Mutations in an antibody Fv modeled against a DUF5348 protein

The target was a DUF5348 domain-containing protein from Paenibacillaceae.

Target sequence: MKSPKTTKATFILKYDNGIDRWGYPLDNEDWSKDYFHCGDVFLLKIGEQMLKCHIEMDNDWYIISGNQRFRLHPREHYEIIIL

Starting Fv, numbered sequentially along each chain: VH: EVQLVQSGPELKKPGASVKVSCKASGYLFTDSLINWVRQAPGQGLEWMGWIKVRTGKTTYADDFKGRFVFSLDTSVSTAYLQISSLKAEDTAVYYCERRPGPRNWGQGTLVTVSS VL: DIQVTQSPSSLSASVGDRVTITCITSTDVDDYLNWYQQKPGKVPKLLISGADILKPGVPSRFSGSGSGTDFTLTISSLQPEDVATYYCLQRQFTTSTFGQGTKVEIK

Predicted starting complex, target first:
């Protein structure tokens, strides 16, 4: 099953070390942004595909899609689309 | 900002039970992972386990499976640690610690088990 | 549970000295290792997460390194206010384990 494609803007998901949350900037340089909470849903871009997933936290932040779980690495940036 | 306020010190006899509370101020309680950490007098930190507020899921370190039970009352934004069949070696300060957000530790609760 | 061995158990050093504390885990924990500072009578404070990520407000003389099983906390120039006990914490999976602590003193 293909992930849905949208025309909505792509954002860069980043870890904010100061508050221990993942978020994305709403403009290019200011940290005017939204932060994710457990259970929040977004599309993750993997190459040309978009993966619908939700974010959770135990010892680590991770995302879930279907029955698969991936830990988010704090040094990585991820491309996302907000639904 | 989220703050964690723990219940006051407890003096108990061996064999009794104790319930330590950890009240979160702020509205983000359901979006929290609460760790419990023990520190016996003059000793190091021991990780006891966590409870995930959104789901109630718990995990315990091996040494804390059994007499130690984590629970929640989300209506008052409070996590609990219950210890049954208290032993002298349970004498310690018990901390709660919240994730995510700025790392906040409760102030600790001294539980003294007198012989 | 994953075992964590921290060394040394205590040390004394002079102001300005370079201090090194190590943690060794029984299993590969990737970079999921935190460092905490606990001053006497205080609650612990997180200094470093993810092996080498310095938390905001922590002086730059603190640094962390390592991955897998071997990890190091370094204080490049020990200051009087750094007198404390330092702990590492592994958090690779659903459980966590503290090292036994390293008490740092000024001689």

All structures and binding outcomes were computed, and none was tested experimentally.

Design 1. Light Thr95→His altered a CDR-L3 residue whose backbone hydrogen-bonded to target Asn59. The His95 form was predicted to grip the target about as tightly, and the starting Fv remained the incumbent. Histidine kept the bond, which presumably depended little on the side chain.

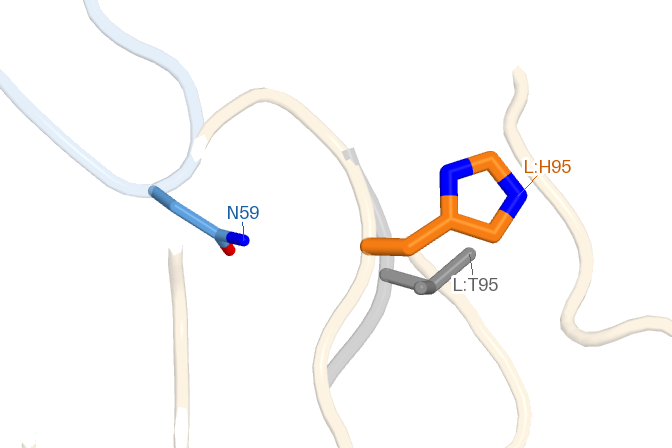
Light Thr95→His beside target Asn59, with the old side chain gray, the new one orange and the target blue. Throughout, dashed lines are the polar contacts of just the one model drawn; some don't hold up in repeat predictions, and the text doesn't count them.

Design 2. Light Asp52→Ser and Ile53→Val were combined in CDR-L2, where the aspartate had formed a salt bridge with target Arg75 and the isoleucine had rested against target Asn17 and Pro74. In the model, the pair seemed unfavorable to binding and was dropped. No reliable bound structure emerged. Lost charge pairing or reduced nonpolar surface could have been responsible, but the mutations were not separated.

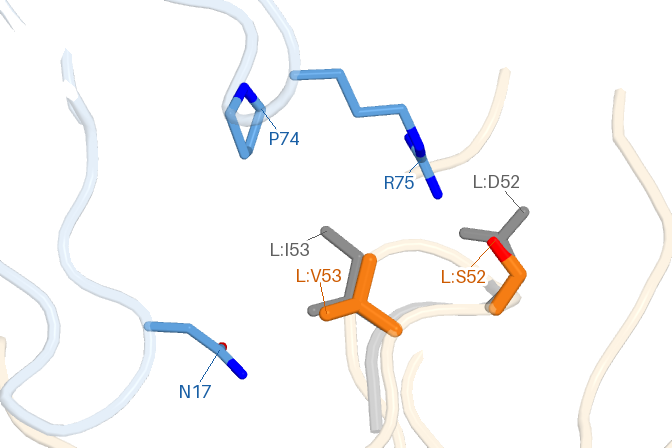
Light Asp52→Ser and Ile53→Val, overlaid on the earlier pose, with target Asn17, Pro74 and Arg75.

Design 3. Light Arg91→His and Gln92→Asp changed CDR-L3. The arginine had lain against target Asn59, hydrogen-bonded to its backbone and paired with target Asp60; the glutamine had grazed target Arg71. Introduced into the incumbent, the mutations produced a predicted gain in binding, and both were retained. His91 hydrogen-bonded to target Asp60, the backbones of light Asp92 and Phe93 engaged the target's Asn59–Asp60 loop, and heavy Lys57 gained a salt bridge to target Asp58. A better fit around this loop probably contributed, though neither mutation could be credited alone.

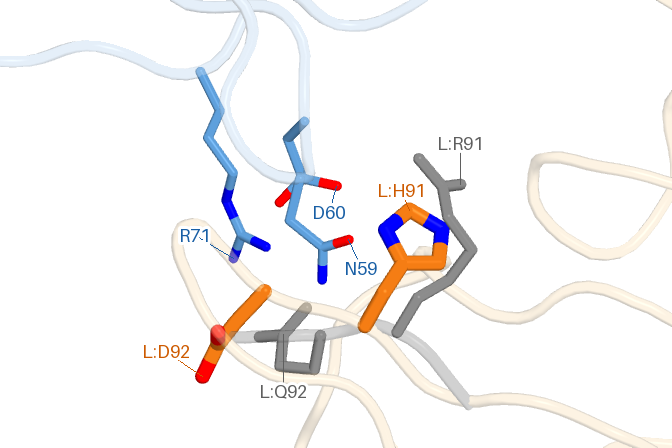
Light Arg91→His and Gln92→Asp with target Asn59, Asp60 and Arg71.

Design 4. Light Asp92→Ser replaced the new aspartate, whose backbone bonded to target Asn59. Under this mutation, computed binding was worse, so Asp92 stayed. Serine only brushed target Asp60 and Arg71, nearby backbone bonds rearranged, and heavy Lys52 and Lys57 lost their salt bridges to target Asp58. Aspartate may have supported a loop arrangement that suited both chains.

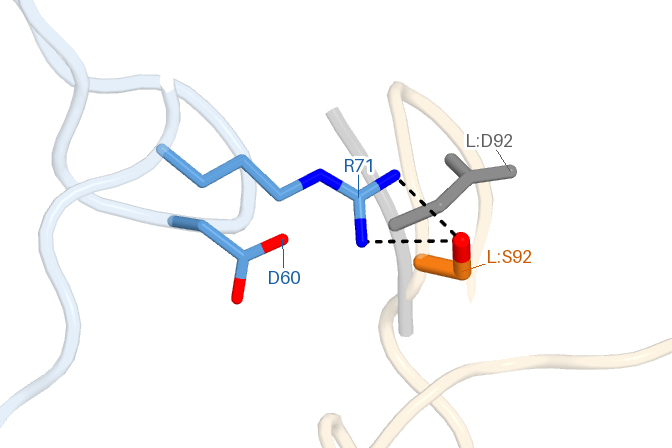
Light Asp92→Ser with target Asp60 and Arg71.

Design 5. Light Ser96→Asp changed a CDR-L3 side chain that hydrogen-bonded to target Asn59. The model estimated that it greatly diminished binding, and it was discarded. The complex could not be modeled with confidence. A larger, negative side chain was plausibly unwelcome near the target's acidic Asp58 and Asp60.

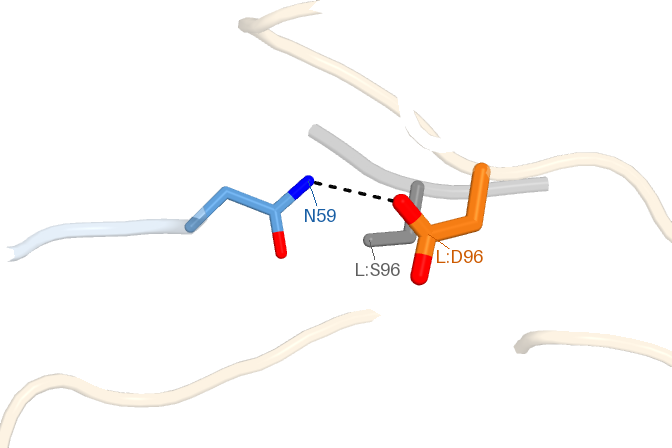
Light Ser96→Asp with target Asn59.

Design 6. Light Gly50→Phe added a side chain in CDR-L2, where glycine had offered only a backbone hydrogen bond to target Arg75. The Phe50 form was predicted to grip more tightly and became the incumbent. The bond persisted, the ring settled against target Tyr15 and Pro74, and light framework Ser49 gained a hydrogen bond to target Asn17. Covering that aromatic and proline surface likely supplied favorable nonpolar contact.

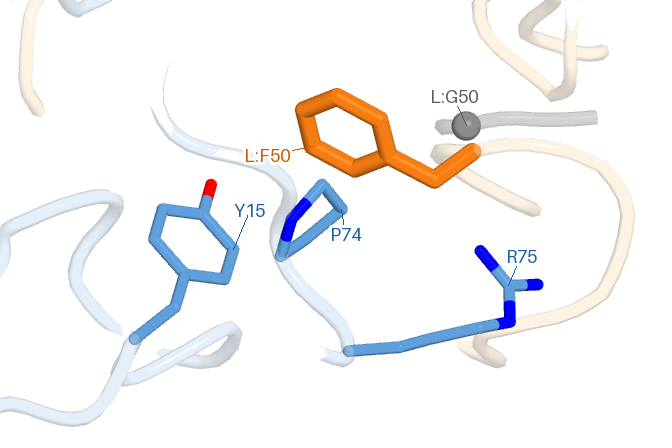
Light Gly50→Phe with target Tyr15, Pro74 and Arg75.

Design 7. Light Asp30→Tyr replaced a CDR-L1 residue that scarcely reached target His73. Placed in the incumbent, it seemed inconsequential for predicted binding and was not kept. Tyrosine merely grazed target Arg71, suggesting that the position was peripheral in this background.

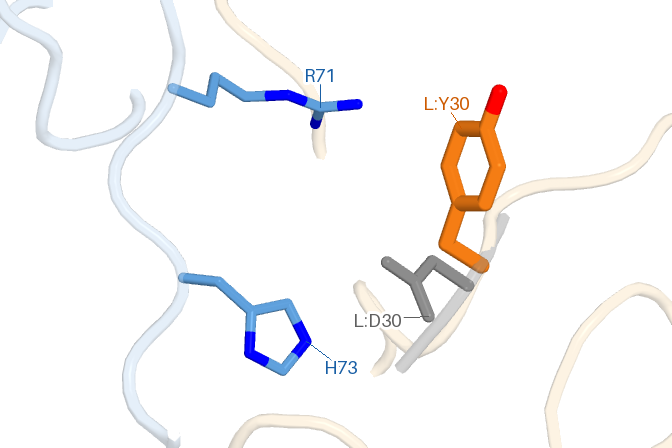
Light Asp30→Tyr with target Arg71 and His73.

Design 8. Light His91→Arg restored the original residue where histidine had hydrogen-bonded to target Asp60. The reversion produced a loss in modeled binding, so His91 stayed. Arginine formed a salt bridge with Asp60, but light Phe93 lost contacts with target Asp60 and Phe70, and heavy Trp50 no longer lay against target Asn59. The compact histidine apparently allowed a surrounding fit worth more than the charge pair.

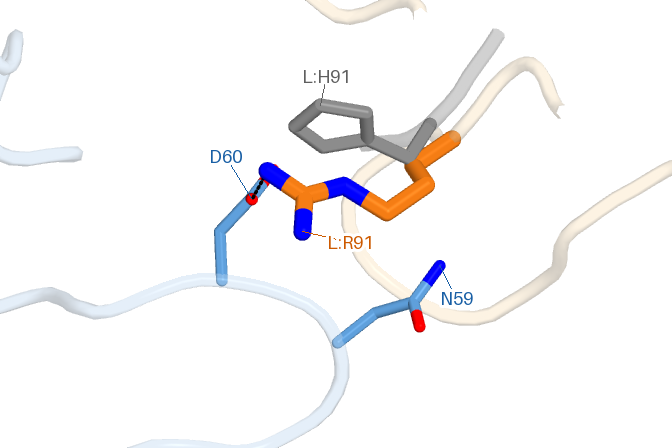
Light His91→Arg with target Asn59 and Asp60.

Design 9. Heavy Asp31→Gln in CDR-H1 accompanied heavy Arg99→Tyr in CDR-H3. The aspartate had paired with target Arg21 and contacted His37; the arginine had paired with target Asp20 and contacted Met57 and the Asn59 backbone. Predicted binding was essentially unaffected, and neither mutation was kept. Gln31 contacted target Arg21, His37 and Cys38, Tyr99 lay against target Asp20, Met57 and Asn59, and light Lys55 took over pairing with Asp20. These contacts may have offset the lost salt bridges.

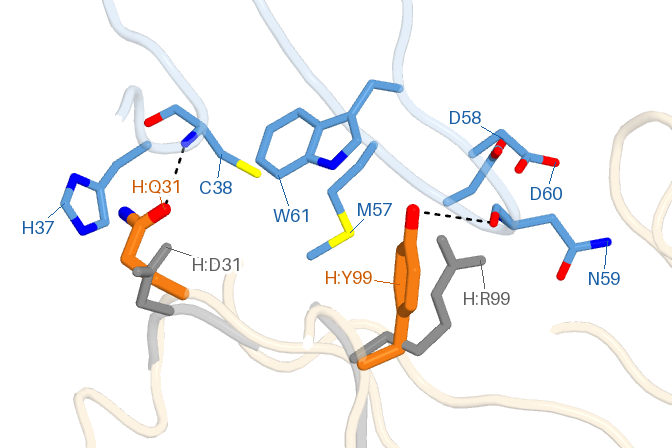
Heavy Asp31→Gln and Arg99→Tyr with target His37, Cys38 and Met57 through Trp61.

Design 10. Light Phe93→Leu removed a CDR-L3 ring lying against target Tyr62, Arg69, Phe70 and Arg71, at a position whose backbone bonded to target Asn59 and Asp60. The model estimated little change in binding, and Phe93 stayed. Leucine kept the Asn59 bond and touched target Asp60, Tyr62 and Arg71, so a smaller hydrophobic group appeared sufficient.

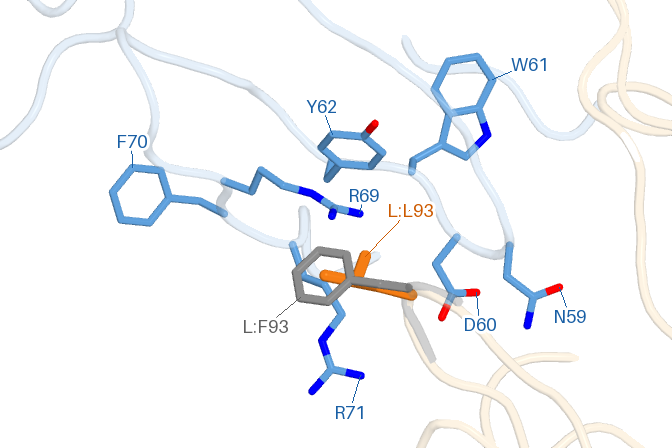
Light Phe93→Leu with target Asn59 through Tyr62 and Arg69 through Arg71.

Design 11. Light Tyr32→Thr shortened a CDR-L1 residue that had rested against target Asp60, Arg71 and His73. The Thr32 form was predicted to hold the target more tightly and became the incumbent. Threonine still touched Arg71, which gained salt bridges to light Asp30 and Asp31, although light Phe93 lost its backbone bonds to the target. Removing the ring probably let the acidic loop reach the arginine.

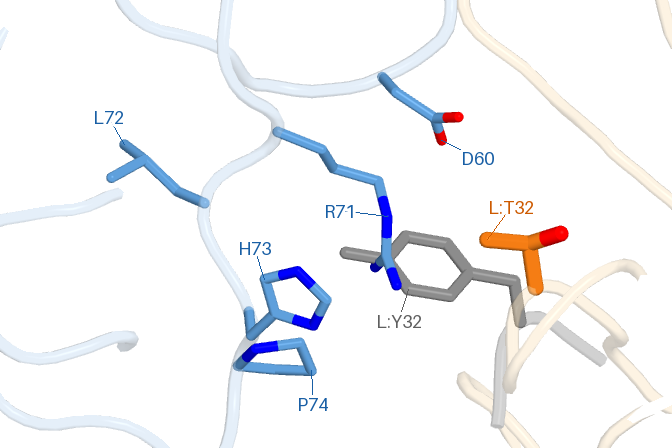
Light Tyr32→Thr with target Asp60 and Arg71 through Pro74.

Design 12. Heavy Arg54→Lys changed a CDR-H2 residue that touched target Cys38 and paired with target Glu56. In the model, it seemed to matter little for binding and was not adopted. Lysine only brushed Cys38 and lacked the salt bridge, implying that this pairing contributed little.

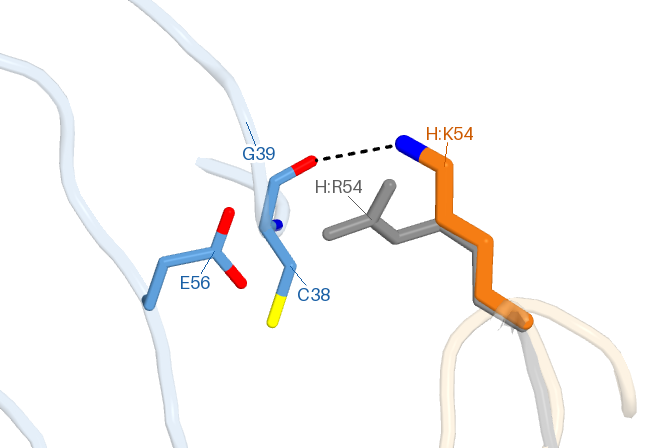
Heavy Arg54→Lys with target Cys38, Gly39 and Glu56.

Design 13. Light Asp30→Arg reversed the charge of a residue now paired with target Arg71. Introduced into the incumbent, it produced a predicted loss in binding and was rejected. Arg30 sat near Arg71, light Asp92 approached target Asp60, and light Thr32 lost its hold on Arg71. Repulsion in place of attraction was the likely cause; the tyrosine tolerated earlier was uncharged and preceded the salt bridge.

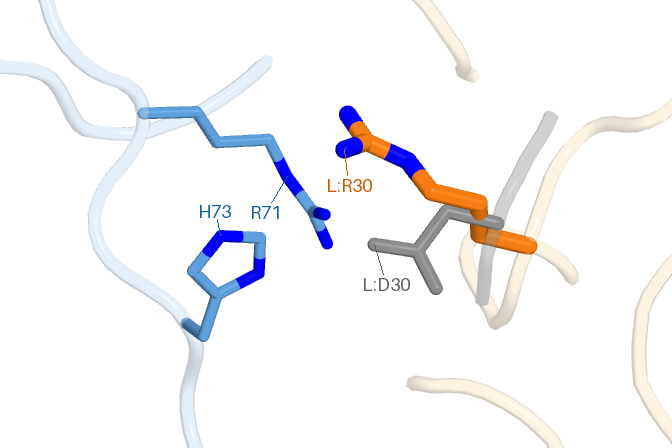
Light Asp30→Arg with target Arg71 and His73.

Design 14. Light Ile53→Met and Leu54→Thr were combined in CDR-L2. The isoleucine had touched target Asn17, Pro74 and Arg75, and the leucine backbone had bonded to Asn17. Under these mutations, computed binding was about the same, and the incumbent stood. Thr54 kept the backbone bond, while Met53 also reached target Tyr15, perhaps balancing lost hydrogen bonds, including those from light Ser49 and Lys55 to Asn17.

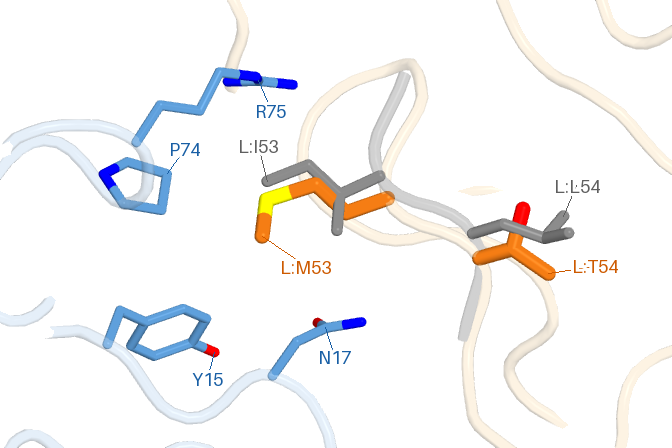
Light Ile53→Met and Leu54→Thr with target Tyr15, Asn17, Pro74 and Arg75.

Design 15. Heavy Lys52→Pro replaced a CDR-H2 lysine that bridged target Glu56 and Asp58 and hydrogen-bonded to the target Met57 backbone. The model estimated that it diminished binding, so Lys52 stayed. Proline hardly reached Asp58, which also lost its salt bridge to heavy Lys57. Lost charge pairing was the probable cause, though proline may also have distorted the loop.

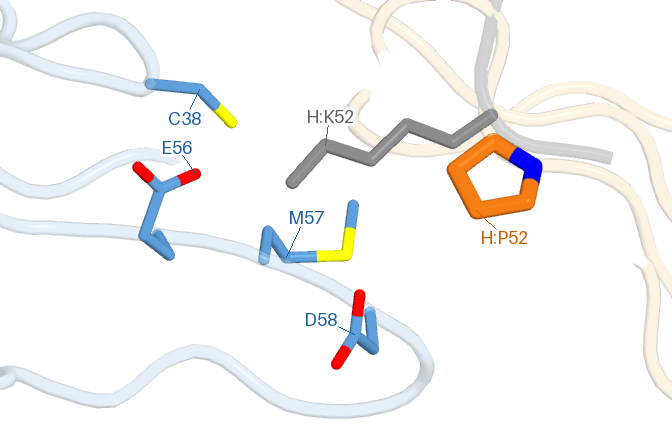
Heavy Lys52→Pro with target Cys38, Glu56, Met57 and Asp58.

The best design carried light Tyr32→Thr, Gly50→Phe, Arg91→His and Gln92→Asp. It was predicted to bind far better than the starting Fv, with a confidently modeled interface.

Final sequence: VH: EVQLVQSGPELKKPGASVKVSCKASGYLFTDSLINWVRQAPGQGLEWMGWIKVRTGKTTYADDFKGRFVFSLDTSVSTAYLQISSLKAEDTAVYYCERRPGPRNWGQGTLVTVSS VL: DIQVTQSPSSLSASVGDRVTITCITSTDVDDTLNWYQQKPGKVPKLLISFADILKPGVPSRFSGSGSGTDFTLTISSLQPEDVATYYCLQHDFTTSTFGQGTKVEIK

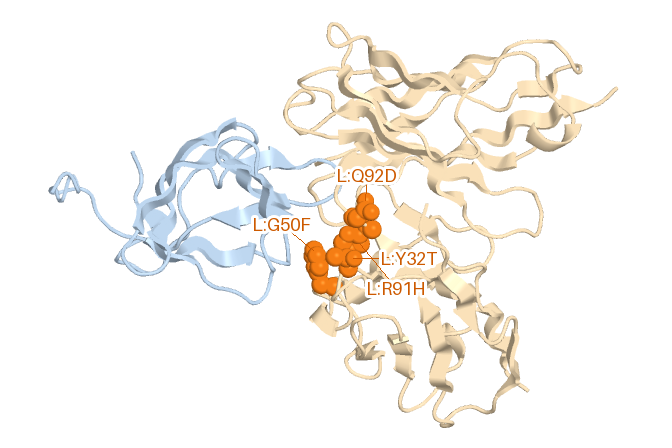
The final complex, with the target pale blue, the binder pale orange and mutated side chains as orange spheres.

Overall, the predictions favored a close polar fit around the target's Glu56–Asp60 segment, with lysine at heavy 52 and histidine, aspartate and serine at light 91, 92 and 96. They also favored an aromatic ring at light 50 against target Pro74, and a small residue at light 32 with acidic neighbors facing target Arg71. Heavy 54 and light 93 and 95 tolerated the substitutions tried. The models argued against arginine at light 30 or 91, serine at light 92, proline at heavy 52, trimming light Asp52 and Ile53 together and, above all, aspartate at light 96.